The target is a GntR-family transcriptional regulator from Oscillospiraceae. The site combines its N-terminal tail with the end of a nearby helix and the following loop, offering hydrophobic side chains, exposed backbone and a few charges.

The target sequence is: MMISIDLTDRRPIYEQLKENVIRLAMLGVLAPDEQLPSVRTLAKQLAVNPNTVQKAYQDLEHEGFIYSAPGRGSFISAGMSESKRLKEEARESLQKACIQCRLVNINREEAAEILSAAYQEKLEK

The starting design, a helical minibinder of 94 residues, is: SMIGLFAHLTQLLKKDMRNAETADEMKTVVRRASRLGAAMVKSFGDKQGAKDLKAAQKEAEKVLKTDDQKALRKIHGKFADIHDGMNARAKAAQ

This is the structural model for those sequences.
């Protein structure tokens, strides 16, 4: 199964599950409308408390990354790359980084060069 | 790292194909393997991987219209070999 956790990561298991699902969906490995395992099935396969999986799925649904169809289960939402939630988080992260640049006296011109380089970099490690 | 993630995902899909019992389960693995390959090509910019992937995807389109389990396992094997090649080239470039 492609959904996994990393026992060396100190973050709560439910946060790891959320990040894993979001990453797979953003990469396109999990396609829109593709069904996720049930809470019971995933919890059994990962040997974790079902309540932990339930929390992760509830958070993912509230954030718009998955949707539930009564009697059918949970599914990957369409338009993940166009998600308002992901865009808002990216905007906030960029703003925080810019403020940090100002605090350490990285001027606007250098920051613009870094931004340009980042947008030209291929999506890898 | 992205190389580590893709190598891990490659192995997970191999396990899923070994455990698959129905044509529908095998098709799910094949579709995910195709999409994993696309994500790897985009991330690594691997031109050889892109060429090999395109050929395998064209073959997979035909196989996915069938319930031929041997053909589904075979086409997944081709995707897995392509993933392994891209992972190795990306690691060597580090």
């Amino acid at each position: 199964m492609m959904i996994s956790i990393d026992l060396t990561d100190r973050r709560p298991i439910y946060e790891q599950l959320k990040e894993n699902v979001i990453r797979l969906a953003m990469l396109g490995v999990l396609a829109p409308d593709e069904q996720l395992p049930s809470v019971r099935t995933l919890a059994k396969q990962l040997a974790v408390n079902p309540n932990t999986v339930q929390k992760a799925y509830q958070d993912l649904e509230h954030e718009g990354f998955i949707y539930s169809a009564p009697g059918r289960g949970s599914f990957i939402s369409a338009g993940m790359s166009e998600s308002k939630r992901l865009k808002e988080e990216a905007r906030e992260s960029l703003q925080k980084a810019c403020i940090q640049c100002r605090l350490v006296n990285i001027n606007r011109e250098e920051a613009a060069e870094i931004l340009s380089a980042a947008y030209q970099e291929k999506l890898e490690k | 790292s992205m190389i580590g993630l893709f190598a891990h995902l490659t192995q997970l899909l191999k396990k899923d194909m070994r455990n698959a019992e129905t044509a529908d389960e095998m098709k799910t693995v094949v579709r995910r393997a195709s999409r994993l390959g696309a994500a790897m090509v985009k991330s690594f910019g691997d031109k050889q991987g892109a060429k090999d992937l395109k050929a395998a995807q064209k073959e997979a389109e035909k196989v996915l219209k069938t319930d031929d389990q041997k053909a589904l396992r075979k086409i997944h094997g081709k995707f897995a070999d392509i993933h392994d090649g891209m992972n190795a080239r990306a690691k060597a470039a580090q």

The binder's first helix lies against target Met1, Met2, Arg23, Leu24 and Leu27, while its second covers the target loop from Gly28 to Glu34. All structures and effects come from comparing predicted complexes, and none is measured. Each candidate carries substitutions in the parent, the best binder design so far.

With F6Y, R32H and G77E, the modelled interface improves. Binder Arg32 packs on target Met2 and Leu30 and forms a salt bridge with Glu34. Histidine keeps that packing, adds Met1 and hydrogen-bonds to Glu34, so a compact polar ring appears to suit this spot. Binder Tyr6 only grazes target Leu27, and position 77 lies outside the interface. Although credit cannot be assigned to one substitution, all three pass into the new parent.

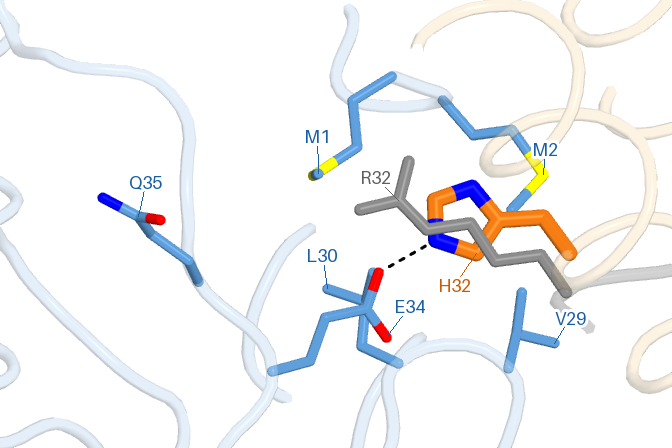
R32H near target Met1, Met2, Leu30 and Glu34, with the old side chain gray, the new one orange and target residues blue. Throughout, dashed lines are the polar contacts of just the one model drawn; the text follows the consensus of the predictions, so the two can differ.

L13V, R35F and K42R are predicted to impair binding severely, and no reliable complex emerges. In the parent, binder Leu13 touches target Met2, Lys42 rests on the target's C-terminal region, and Arg35 both hydrogen-bonds to the backbone of target Val29 and pairs with Glu34. Phenylalanine can supply neither polar interaction.

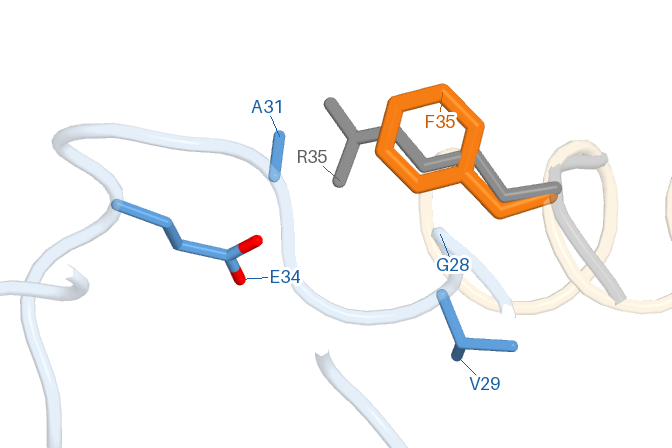
R35F, overlaid on the parent's pose, near target Gly28, Val29 and Glu34.

For L13T, D16K and R35F, the predicted effect is strongly negative, again without a dependable pose. Besides removing the arginine, this candidate reverses the charge of binder Asp16, which hydrogen-bonds to the backbone of target Met1. Lysine is probably a poor partner for the amino end of a chain.

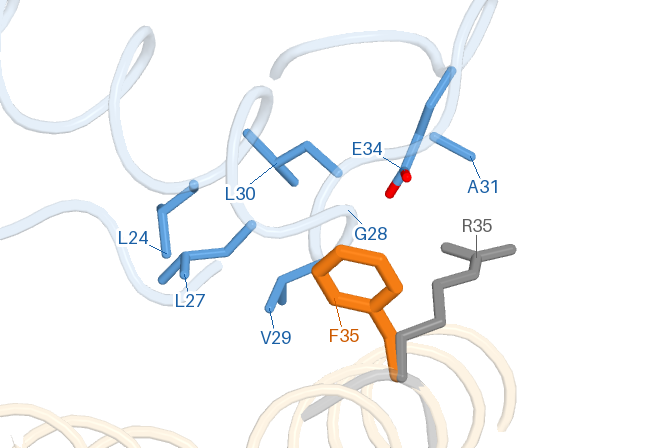
R35F, superposed on the parent's pose, beside target Gly28, Val29 and Glu34.

Predicted affinity is higher with L13G, S43D and G85K. Glycine gives up most of binder position 13's contact with target Met2, while positions 43 and 85 make no lasting contacts. Binder Leu12 gains target Ile3 and Leu36 gains Met2, although His32 loses its packing on Met2 and Glu34. Removing bulk may let the target's tail settle differently. This candidate becomes the parent.

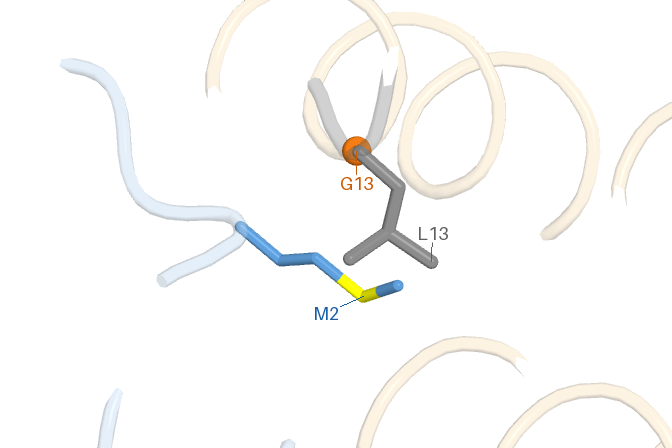
L13G beside target Met2.

The modelled interface deteriorates sharply with L5F, L12M and H32Y. Binder Phe5 adds target Leu27 to its contact with Arg23, and Tyr32 keeps the hydrogen bond to Glu34. However, binder Met12 misses target Ile3, Leu36 loses Met2, and Asp16 loses its bond to the Met2 backbone. The replacements may disturb the seating of the tail.

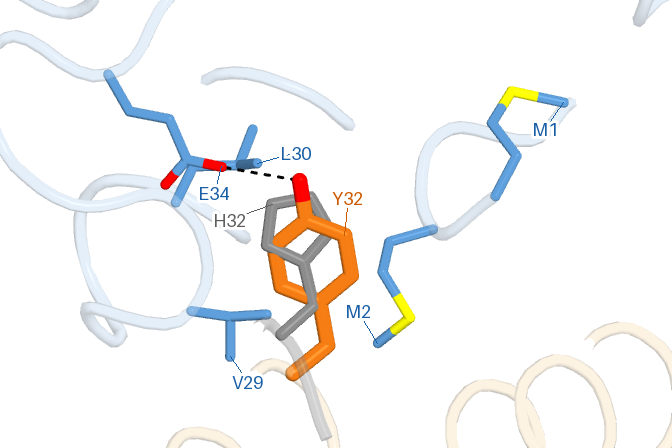
H32Y among target Met1, Met2, Val29, Leu30 and Glu34.

L12S, G13L and R35L lower predicted affinity greatly and leave the binder's placement uncertain. Serine is too small to reproduce binder Leu12's packing on target Met2, Ile3 and Ser4. Leucine refills position 13 and, at 35, cannot form the arginine's polar bonds.

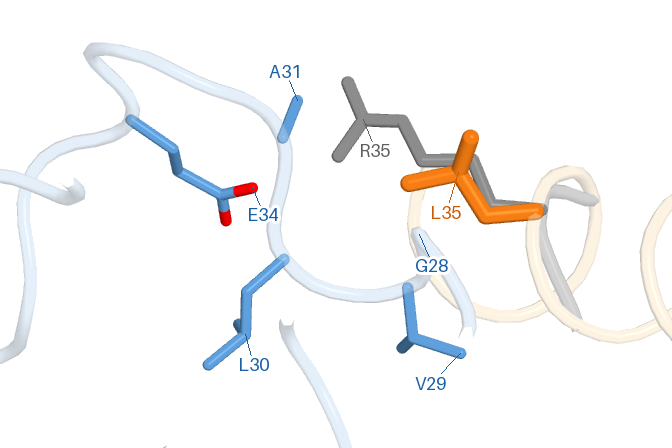
R35L, placed on the parent's pose, near target Gly28, Val29 and Glu34.

Y6G, L9F and D16Y have a large negative predicted effect. Binder Gly6 abandons target Leu27, which Phe9 now reaches, and Tyr16 hydrogen-bonds to the backbone of target Met1 and Ile3 instead of Met1 and Met2. Binder Leu12 meanwhile loses target Met2 and Ile3, suggesting that the new aromatic contacts come at the expense of existing packing.

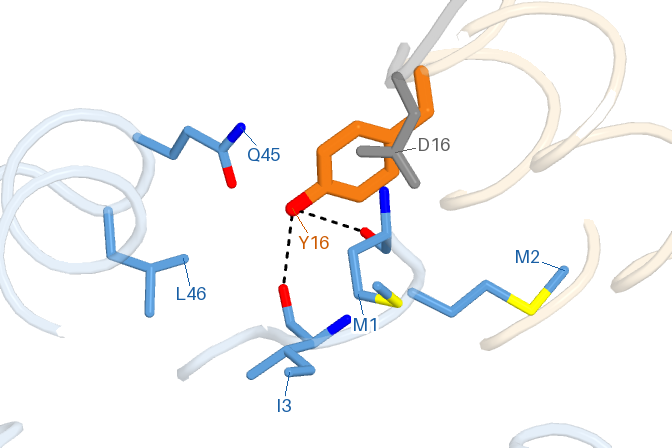
D16Y near target Met1, Met2 and Ile3.

Combining L9F, L12M and R35Y is predicted to impair binding greatly, with no credible pose. Both binder leucines pack on target Met2, and their replacements change the shape of that surface. Tyrosine at 35 can donate a hydrogen bond but has no charge to offer target Glu34.

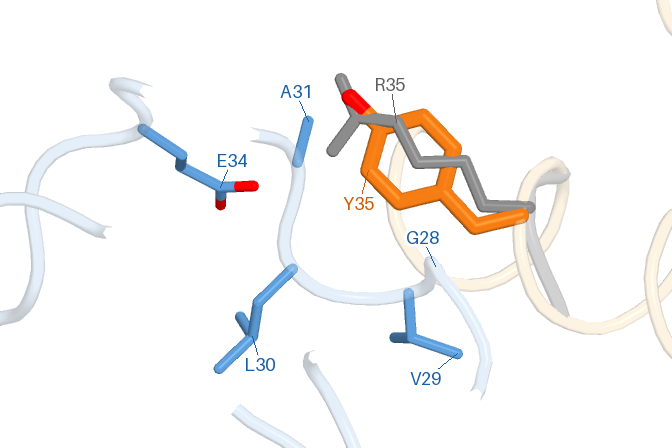
R35Y, overlaid on the parent's pose, beside target Gly28, Val29 and Glu34.

Predicted affinity is far lower with L9V, D16M and A33Y, which give no settled complex. Valine may be too short to span target Met2 and Leu24 as binder Leu9 does, and methionine lacks Asp16's carboxylate. Tyrosine adds bulk where binder Ala33 just brushes target Met2.

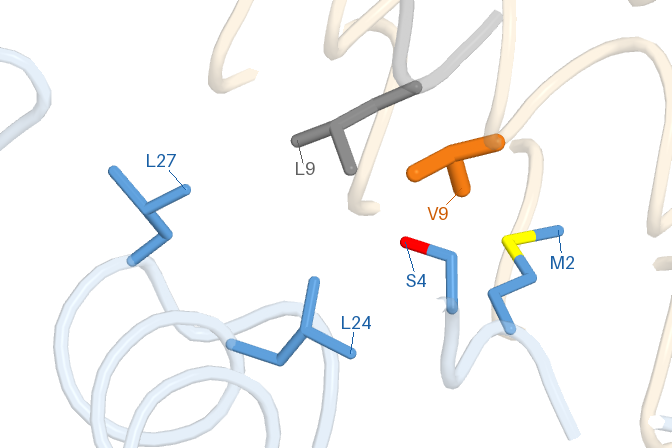
L9V near target Met2, Leu24 and Leu27.

With L5K, D16G and R35M, the modelled interface deteriorates so much that the pose is unreliable. Lysine puts a positive charge where binder Leu5 packs on target Arg23. The other substitutions remove the side chains that bond to the target's tail and loop backbone.

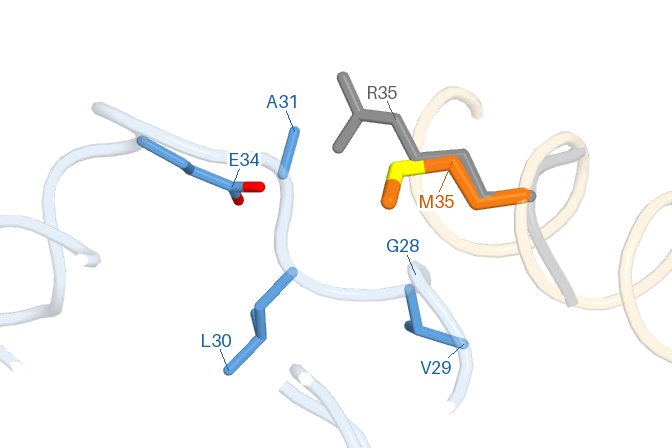
R35M, superposed on the parent's pose, near target Gly28, Val29 and Glu34.

The predicted effect of G13L, D43G and A80V is negative. Binder Leu13 regains target Met2 and His32 recovers its earlier packing, but Leu12 loses target Ile3 and Leu36 loses Met2. This reverses the shifts that accompanied L13G, supporting a preference for a small residue there. Positions 43 and 80 make no stable contacts, but their influence cannot be excluded.

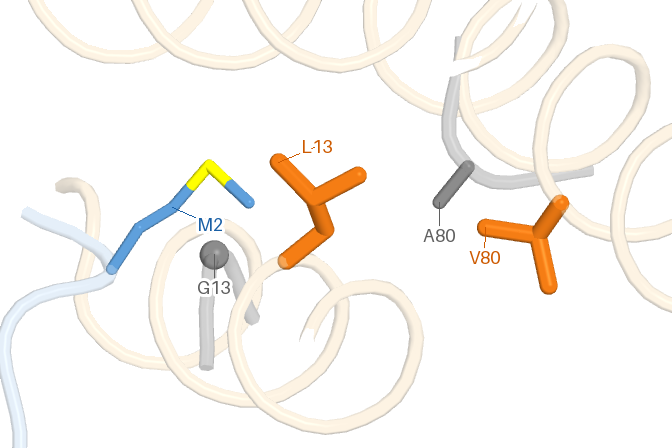
G13L and A80V, shown with target Met2.

L9M, L12K and L36S make the modelled interface deteriorate markedly. Binder Met9 keeps the leucine's contacts and adds target Val29. Lys12 hydrogen-bonds to the backbone of target Met1 but loses Ile3 and Ser4, while Ser36 leaves Met2 and scarcely reaches Val29. Binder Asp16 also loses its bond to target Met2. Polar residues seem ill suited to this hydrophobic patch.

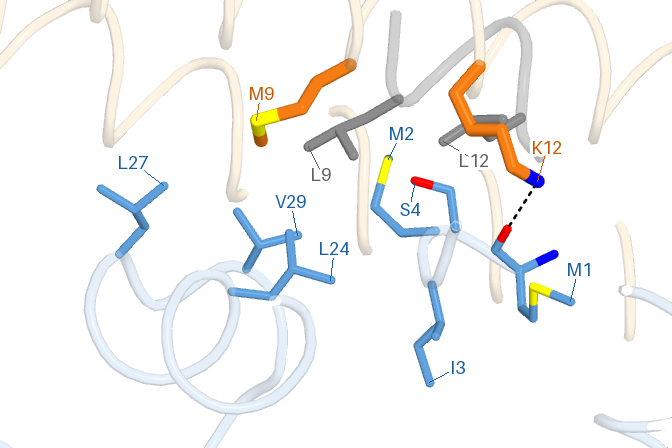
L12K and L9M near target Met1, Met2, Ile3, Leu24 and Val29.

For L12D, R35F and L36I, predicted affinity is much lower and no trustworthy pose results. Aspartate brings charge against the target's hydrophobic Met2 and Ile3, and isoleucine reshapes the binder's contact with Met2 and Val29. The salt bridge from position 35 is again impossible.

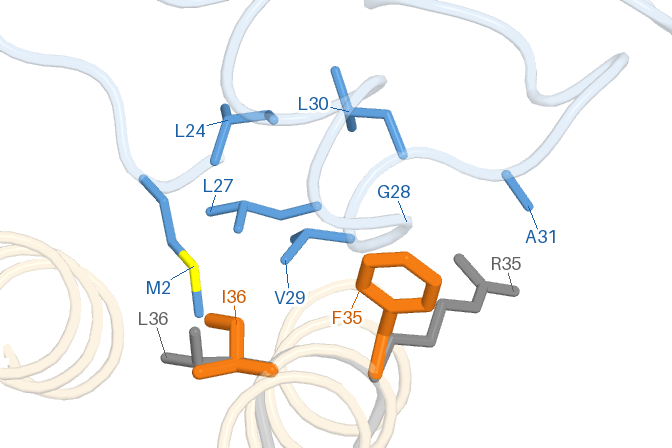
R35F and L36I, placed on the parent's pose, near target Met2, Gly28 and Val29.

L12M, D16G and L36D are predicted to impair binding heavily, leaving the complex unresolved. Binder Arg35 remains, so it is evidently insufficient alone. Glycine removes the carboxylate that holds the target's tail, while aspartate at 36 would be costly to bury against target Met2 and Val29.

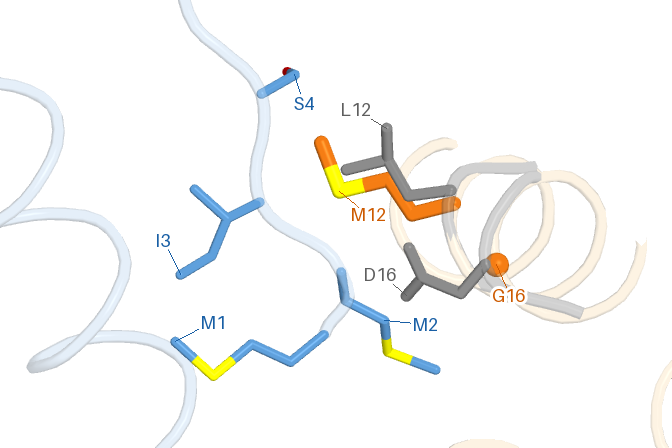
L12M and D16G, overlaid on the parent's pose, beside target Met1 through Ser4.

A strongly negative predicted effect follows Y6R, T28D and L36V, with no convincing pose. Arginine replaces the binder's ring on target Leu27, and valine shortens the reach toward target Met2 and Val29. Aspartate at binder position 28 may repel nearby target Glu34.

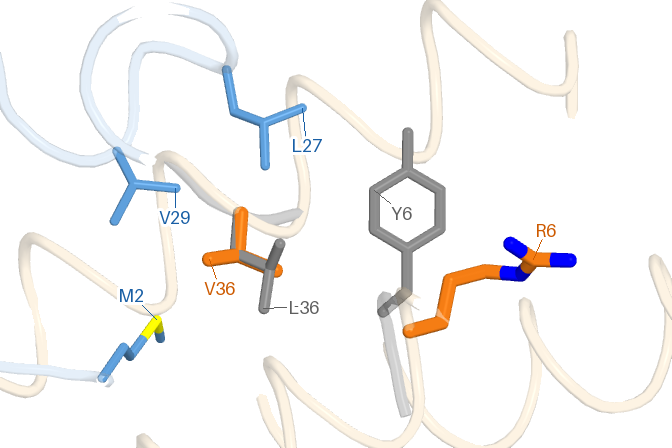
L36V and Y6R, superposed on the parent's pose, near target Met2, Leu27 and Val29.

With L9I, D16Y and R35F, predicted affinity is far lower and the binding arrangement is uncertain. Isoleucine alters the binder's fit against target Met2 and Leu24, while aromatic rings replace the charged side chains bonded to the target's tail and loop.

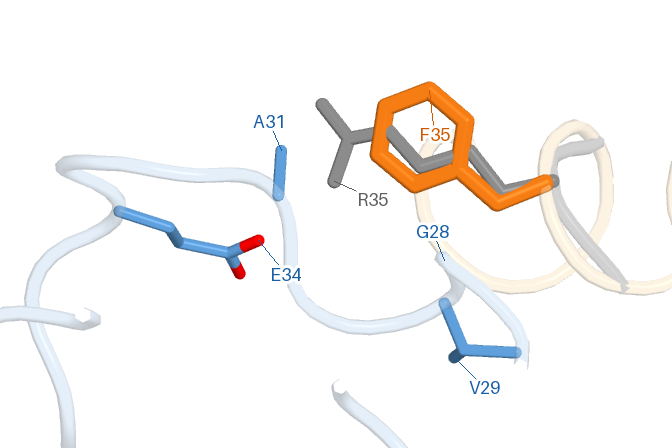
R35F, placed on the parent's pose, beside target Gly28, Val29 and Glu34.

The modelled interface deteriorates greatly with D16E, H32L and L36Q, and no firm pose is found. Glutamate keeps the charge at binder position 16 but extends it. Leucine cannot make His32's hydrogen bond to target Glu34, and glutamine puts a polar group against target Met2 and Val29.

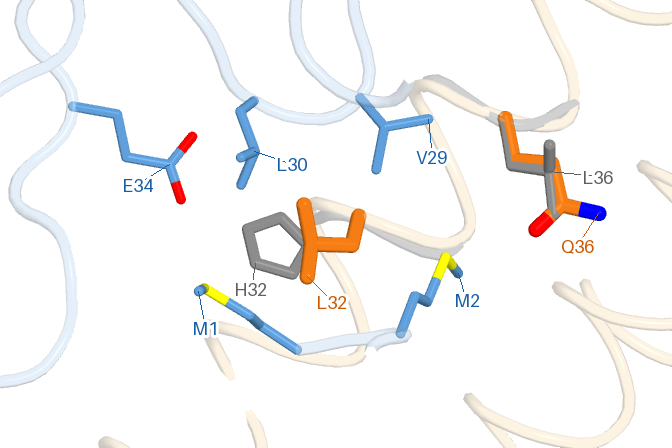
H32L and L36Q, overlaid on the parent's pose, near target Met2, Val29 and Glu34.

The best design overall carries F6Y, L13G, R32H, S43D, G77E and G85K. Its interface is confidently modelled, and its predicted affinity is much higher than that of the starting design.

Its sequence is: SMIGLYAHLTQLGKKDMRNAETADEMKTVVRHASRLGAAMVKDFGDKQGAKDLKAAQKEAEKVLKTDDQKALRKIHEKFADIHDKMNARAKAAQ

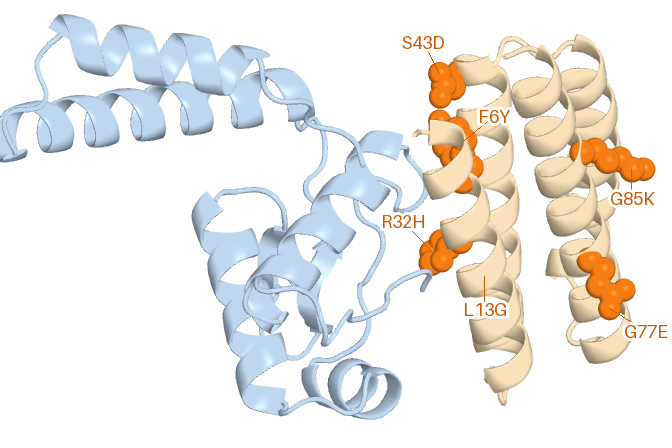
The final complex, with the target pale blue, the binder pale orange and side chains that differ from the start as orange spheres.

Because substitutions come in groups, preferences at individual positions remain inferences. The predictions favor binder leucines at 9, 12 and 36 around target Met2, extending to Ile3, Leu24 and Val29, with glycine leaving room at 13. Binder Leu5 rests on target Arg23, and Tyr6 and Ala39 cover Leu27. Around this hydrophobic center, they favor binder Asp16 on the backbone of target Met1 and Met2, His32 bonded to Glu34, and Arg35 engaging both Glu34 and the Val29 backbone. They disfavor polar or reshaped replacements for the central leucines, added bulk beside the target's tail, and the loss of Asp16 or Arg35.